Designing a minibinder against a STAS/SEC14 domain-containing protein

A phenylalanine on one of the target's helices offered its aromatic ring to a binder, amid a largely nonpolar surface with a glutamate and a lysine nearby. The target was a STAS/SEC14 domain-containing protein from Undibacterium, possibly a single domain of it.

Target sequence: MKTVKNSTVQHAQGAFKQHGRVDMALRGKTISVQACGPFNLELMNALVALEGEFLSSHVGQGPFTEIVEFSGSVLASPEVMVGHAELLKMLKGAGLAHKATAYVIPAHLEGLAFMRPVAIKNYSALDWPFAIFDNLDEANLWIRDFA

Starting minibinder, 94 residues: SDDDDADFDELVRGFRRTVGEAEGFSDIALEIIIDNGEYLIRKLRRLRRAVRDSDDDSSSARSRIRSYNLKIGQARFLVRVLRAIYRRKLRRRQ

Predicted starting complex, target first:
């Protein structure tokens, strides 16, 4: 299994501090993401750059499955929510959507009650297989059905 | 349309629950959830305006407008609660 690490910290641009952090690593055919919120617009810009680097580095190696582990907060600013939904649409339209995405969100994590219906709507609108779990083991079991 | 109304019921309920937890939020988290509340209000007003601008004058259309009015009122109240929490936290630091 290969592990490739990228981080949104490397893509910070502009005069404003970004909030939150996203790290990606490829583990076999599964993208392992650690996302520490809350999330603002500066982080969204860094995430777009990180996705671009990831796709360029792995041309022809997909399709992938994805697991995103949340810490800190799942709250995202309105600009991030809109930007992320647009990113998903662009990936789907380009044939780069993942075979499935699982979020791991601890049951008590800040913002879950508000962000859950947003996330579910965004993925279901694109027929993109998606589920939320409160632990990594269940997410791993679920994601294997799409491997 | 009708699927949008059900989705916004869930969003307002999620927003209300999140406001119930907001005493423990950081300043940044409070700013973000306030922004989300204001964004939610703007979306609801836009959806209400779309129904008002349509040629549909049915009882169903009027019911949808009343539903949007209720959701807007609820969201506006919750944003006021969040702003009060935020102001109180700022005063305690001064």

The binder's first helix lay along target residues Ala113, Phe114, Pro117 and Lys121, while its second crossed the target's Pro38 and the stretch from Leu75 to Pro78. Each candidate was compared with the parent sequence, meaning the best design up to that point. However plausible they seem, all structures and binding effects here were computed, not measured.

As far as predicted binding went, Ala29→Glu was strongly detrimental. Ala29, on the binder's second helix, had only grazed the target's Leu75 and Glu110, and with glutamate there the complex could not be modelled reliably. A larger, negative side chain may have been both crowded and repelled by Glu110. The mutation was discarded.

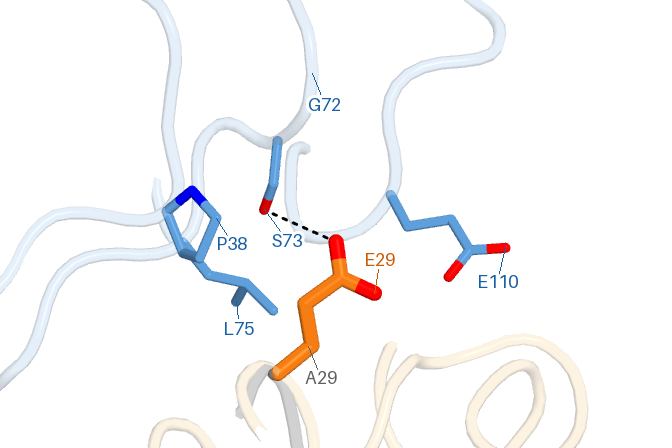
Ala29→Glu near Pro38, Leu75 and Glu110, with the old side chain in gray, the new one in orange and target residues in blue. Only one of the repeated predictions is pictured each time, with dashes for its possible hydrogen bonds; a bond that most other predictions lack is treated as absent in the text.

Here is what Ile32→Ala did in the prediction: it lowered affinity. From the second helix, isoleucine had packed against the target's Pro38, Leu75, Ala76 and Ser77, whereas alanine only brushed the stretch from Leu75 to Pro78. A methyl group was probably too small to cover this patch, and Ile32 stayed.

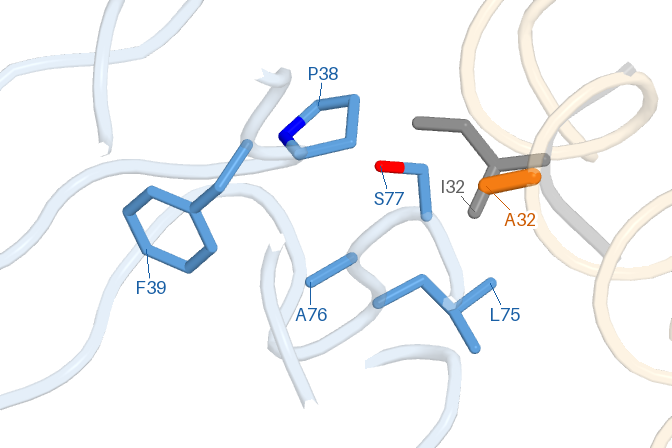
Ile32→Ala beside the target's Pro38, Phe39, Leu75, Ala76 and Ser77.

The expected effect of Ala29→Asn was weaker binding. Asparagine made more of the position than alanine had, resting on the target's Leu75 and hydrogen bonding to Glu110. Elsewhere, however, the binder's Glu10 left Pro117 and its Ile28 left His19. The extra bulk may have nudged the binder out of place, so the local gain was not worth keeping.

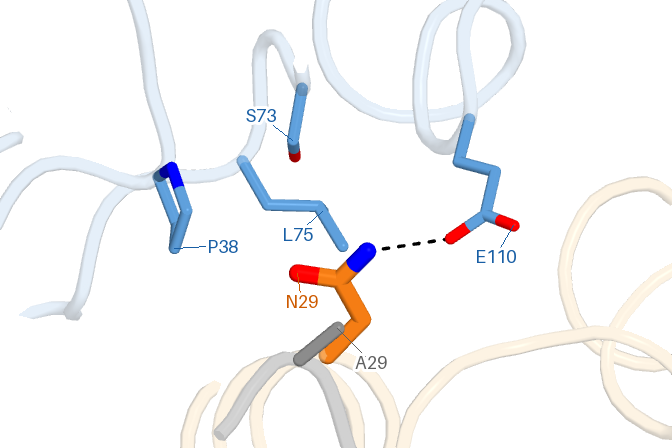
Ala29→Asn with the target's Pro38, Ser73, Leu75 and Glu110.

Glu10→Ala, for its part, left predicted affinity about as it was. Both side chains lay against the target's Pro117 from the first helix, which suggested that the contact did not need the carboxylate. The parent sequence was retained.

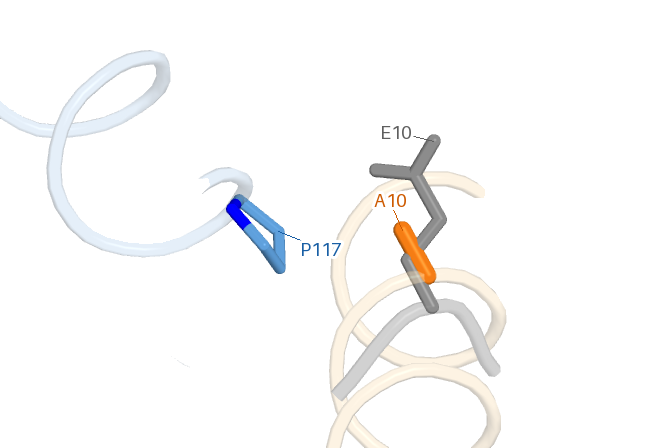
Glu10→Ala next to the target's Pro117.

When Asn36→Asp was introduced, the model showed tighter binding. Aspartate kept this second-helix position against the target's Pro78 and Phe114 but lost the hydrogen bond to the Ala76 backbone. Meanwhile, the binder's Tyr39 gained contact with Met81 and Val82. The helix may have settled into better nonpolar packing, though the contacts did not show why a charge would cause that. This candidate became the parent sequence.

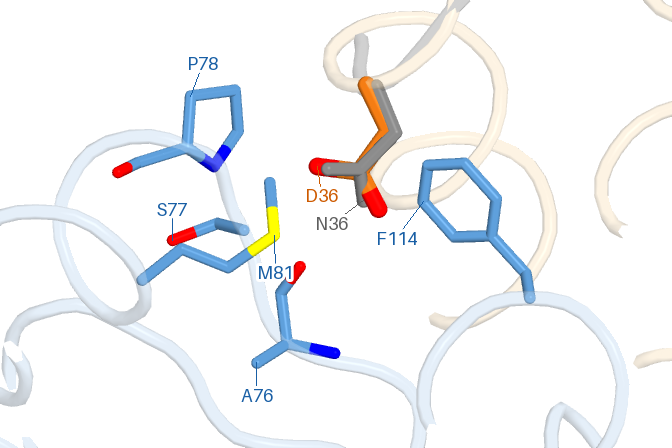
Asn36→Asp among the target's Ala76, Ser77, Pro78, Met81 and Phe114.

The Ile28→Asn + Tyr39→Met variant was set against the parent sequence, and its computed binding was inferior. On the second helix, Ile28 had lightly touched the target's His19 and Pro38, and Tyr39 had covered Pro78, Met81 and Val82. Neither replacement held a lasting contact, and the binder sat differently on the target. Losing nonpolar bulk at one position or the ring at the other could have been responsible. Both mutations were dropped.

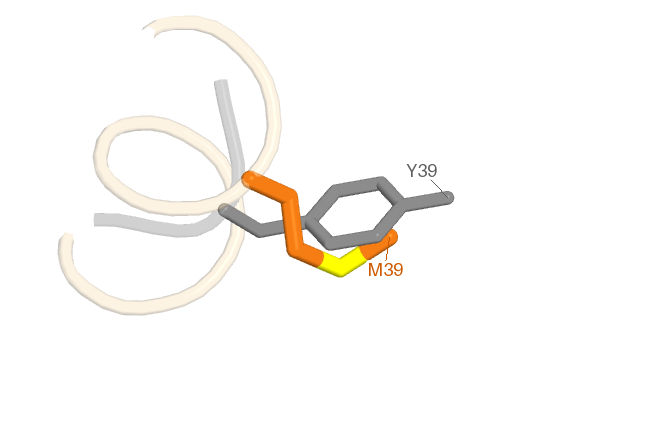
Tyr39→Met, with the old binder laid onto the new pose and no target residue close enough to draw.

For predicted binding, Ile32→Met was highly detrimental. Isoleucine's fit against the target's Pro38 and Leu75 through Ser77 gave way to a complex with no trustworthy arrangement. Methionine is also nonpolar, but longer and unbranched. Together with the alanine result, this suggested that the patch needed a particular shape, so isoleucine remained.

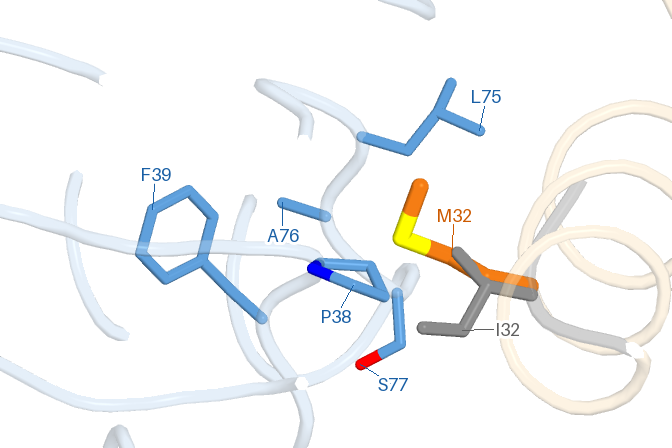
Ile32→Met laid onto the earlier design's pose, near the target's Pro38, Phe39, Leu75, Ala76 and Ser77.

What Ile28→Val + Asp36→Glu did was lower predicted affinity sharply. Ile28 had skimmed the target's His19 and Pro38, and Asp36 had rested on Pro78 and Phe114, but the variant could not be placed with confidence. Glutamate's extra carbon may have crowded position 36, although the shortening at position 28 could not be ruled out. Neither was kept.

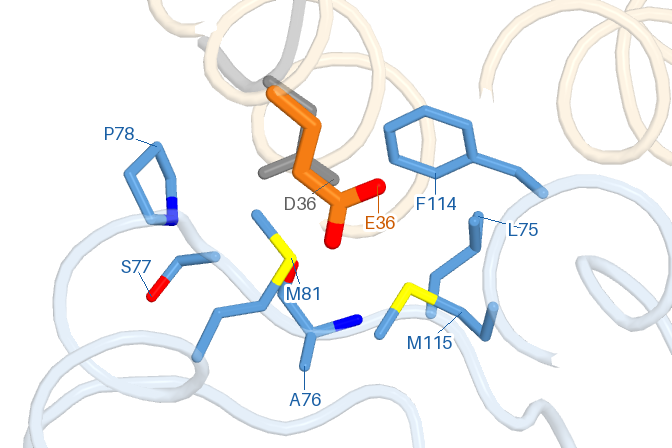
Asp36→Glu laid onto the earlier design's pose, near the target's Ala76, Pro78, Met81 and Phe114.

The modelled effect of Ala29→Lys + Ile32→Arg was much weaker binding. Ala29's slight contacts with the target's Pro38, Leu75 and Glu110 vanished, as did Ile32's packing, and the binder adopted another pose. Lysine formed no steady pairing with Glu110. Long, charged side chains probably suited this close, mostly nonpolar surface poorly, and the pair was set aside.

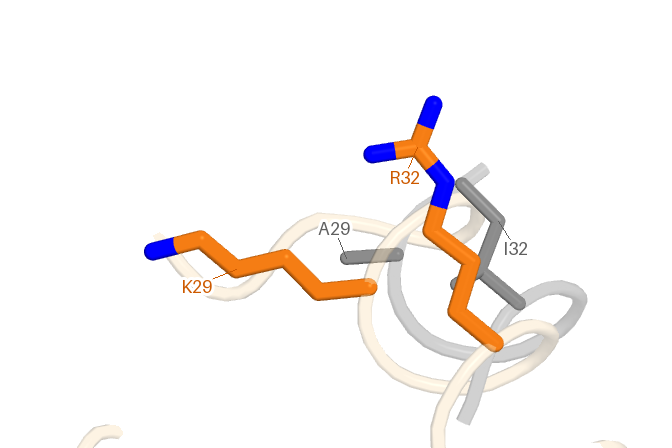
Ala29→Lys + Ile32→Arg, with the old binder laid onto the new pose and no target residue close enough to draw.

Leu11→Ile + Tyr39→Phe, by the computed comparison, improved affinity for the target. On the first helix, leucine had met only the target's Pro117, while isoleucine also reached Phe114 and Val118. Phenylalanine at position 39 kept Pro78 and Val82 but not Met81, which the binder's Asp36 now touched, and the binder's Phe8 gained Lys121. Broader nonpolar packing was a plausible cause, though neither mutation could be credited alone. Both entered the parent sequence.

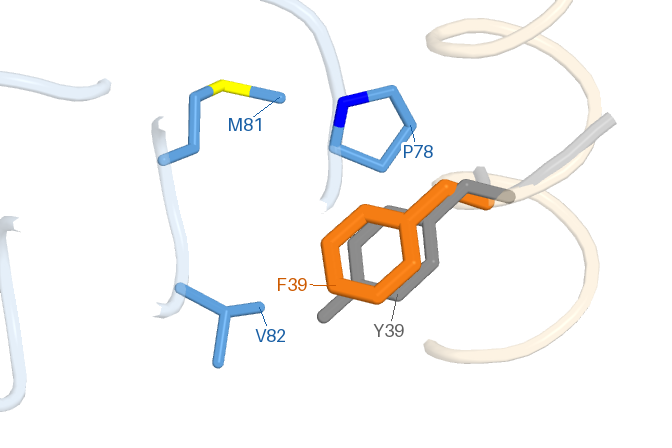
Tyr39→Phe against the target's Pro78, Met81 and Val82.

With Asp35→Leu introduced, predicted binding held steady. Aspartate and leucine alike leaned on the target's Pro78 from the second helix. A greasier side chain found no new partner there, and the mutation was not carried forward.

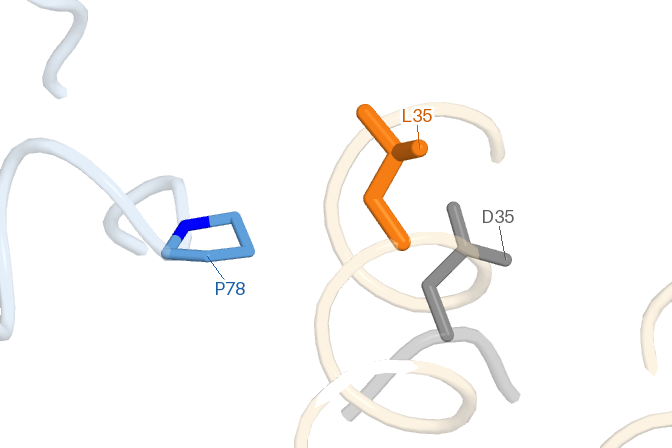
Asp35→Leu beside the target's Pro78.

Compared with the parent sequence, the Phe25→Tyr + Ala29→Met variant was predicted to be far inferior. Phe25, in the loop between the binder's first two helices, had packed on the target's Leu75 and Glu110, which Ala29 just reached. No dependable pose emerged for the variant. Methionine may have overfilled position 29, in line with earlier replacements, but the added hydroxyl could also have mattered. Both were rejected.

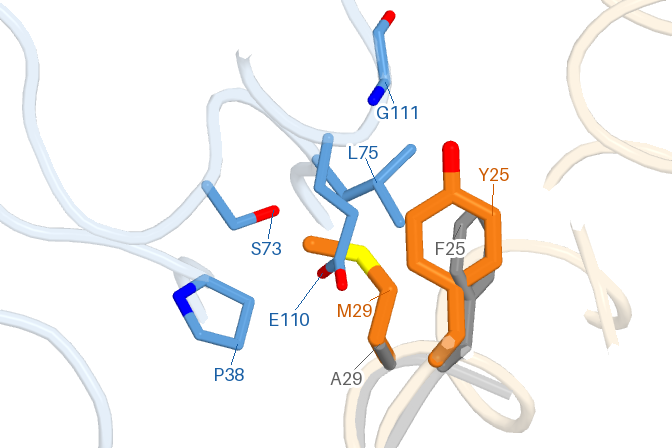
Phe25→Tyr + Ala29→Met laid onto the earlier design's pose, near the target's Pro38, Leu75, Glu110 and Gly111.

In terms of expected binding, Asp7→Glu + Asp36→Arg was very detrimental. Asp7, on the first helix, had formed a salt bridge with the target's Lys121, and Asp36 had nestled against Pro78, Met81 and Phe114. The variant's placement was too uncertain to read contacts from. Because glutamate preserves the negative charge, the bulky arginine seemed the likelier cause, though it was not tested alone. Both aspartates stayed.

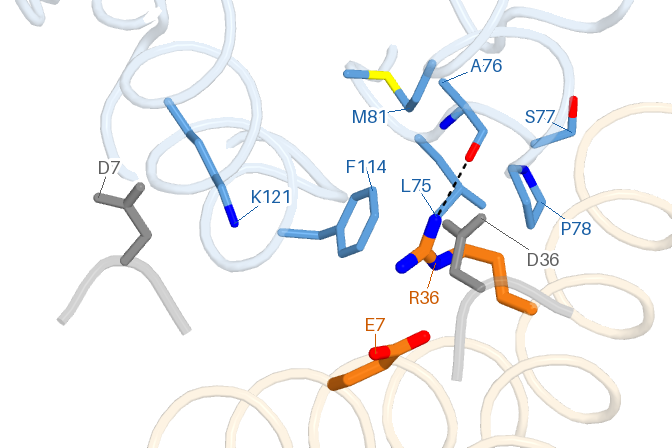
Asp7→Glu + Asp36→Arg with the target's Pro78, Met81, Phe114 and Lys121.

Here is what the model made of Ile28→Tyr: it lowered affinity greatly. Isoleucine had rested on the target's His19, whereas the tyrosine variant found no convincing pose. The contacts offered no explanation, and the parent sequence stood.

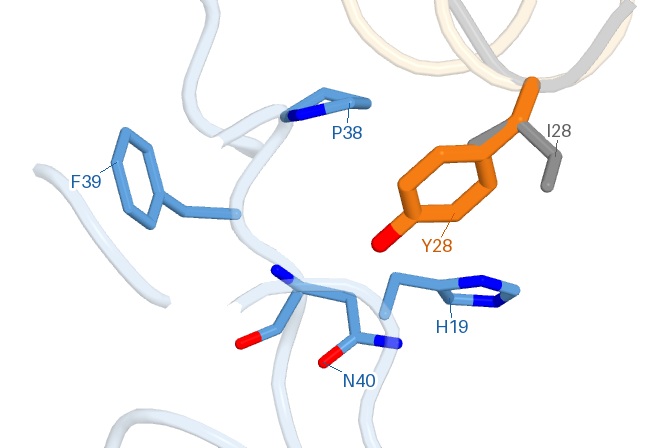
Ile28→Tyr laid onto the earlier design's pose, near the target's His19, Pro38, Phe39 and Asn40.

The predicted effect of Ile33→Leu was stronger binding. Isoleucine had touched the target's Leu75 and Phe114 from the second helix, and leucine kept only Phe114, so the contacts alone did not account for the gain. Leucine generally favors helices more than isoleucine does, and it may also have met the ring at a better angle. It joined the parent sequence.

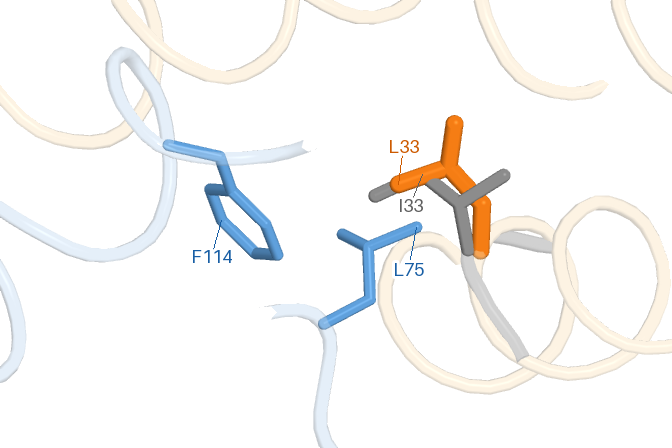
Ile33→Leu with the target's Leu75 and Phe114.

Ile28→Tyr, tried on this new parent sequence, left computed affinity about as it was. Tyrosine kept the target's His19, added Pro38 and hydrogen bonded to Asn40, but the binder's Ile32 lost Leu75 and Ser77, perhaps cancelling the gain. The same mutation had fared far worse before Ile33→Leu, so its effect either depended on that neighbor or was hard to predict consistently. It was not adopted.

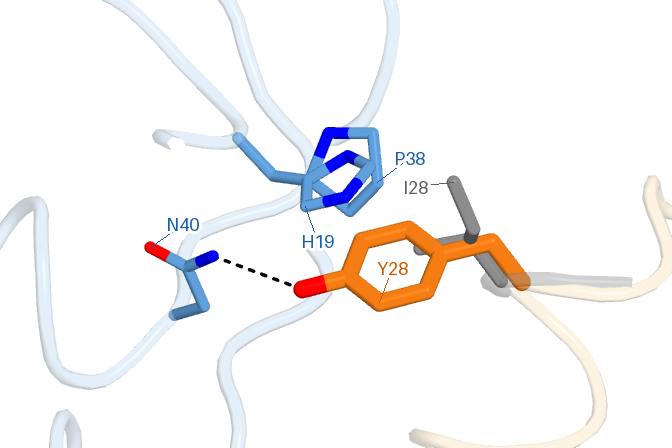
Ile28→Tyr with the target's His19, Pro38 and Asn40.

The best design overall carried Leu11→Ile + Ile33→Leu + Asn36→Asp + Tyr39→Phe. It was predicted to bind far better than the starting design, with a confidently modelled interface.

Final sequence: SDDDDADFDEIVRGFRRTVGEAEGFSDIALEILIDDGEFLIRKLRRLRRAVRDSDDDSSSARSRIRSYNLKIGQARFLVRVLRAIYRRKLRRRQ

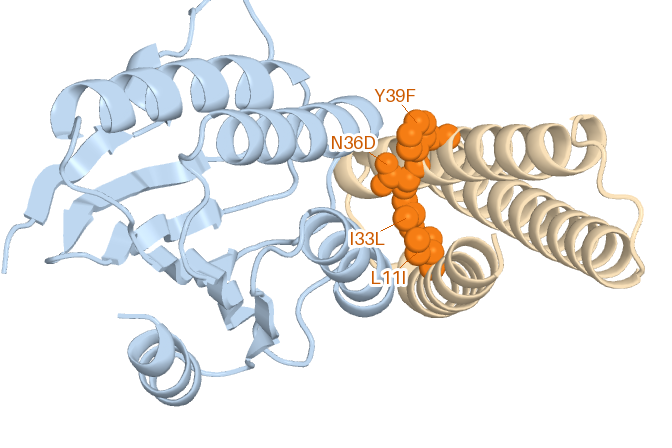
The whole final complex, with the target in pale blue, the binder in pale orange and side chains that differ from the start as orange spheres.

The predictions favored a binder that surrounded the target's Phe114 with nonpolar side chains, here Ile11, Phe15 and Leu33, while the binder's Thr18 hydrogen bonded to that residue's backbone. They also favored a branched isoleucine at binder position 32 against Pro38 and Leu75 through Ser77, a short aspartate at 36, and an aromatic ring at 39 over Pro78, Met81 and Val82. Around this core, the binder's Phe25 covered Leu75 and Glu110, Ile28 met His19, and Asp4 and Asp7 paired with Lys121, although the value of Phe25 and these salt bridges was never isolated. Binder positions 10 and 35 each tolerated the replacement tried.

The predictions argued against anything larger than alanine at position 29, against shrinking or lengthening Ile32 and, less certainly, against long side chains at 36. On this target they favored a close fit of shapes over added hydrogen bonds, which brought no gain when packing was lost elsewhere.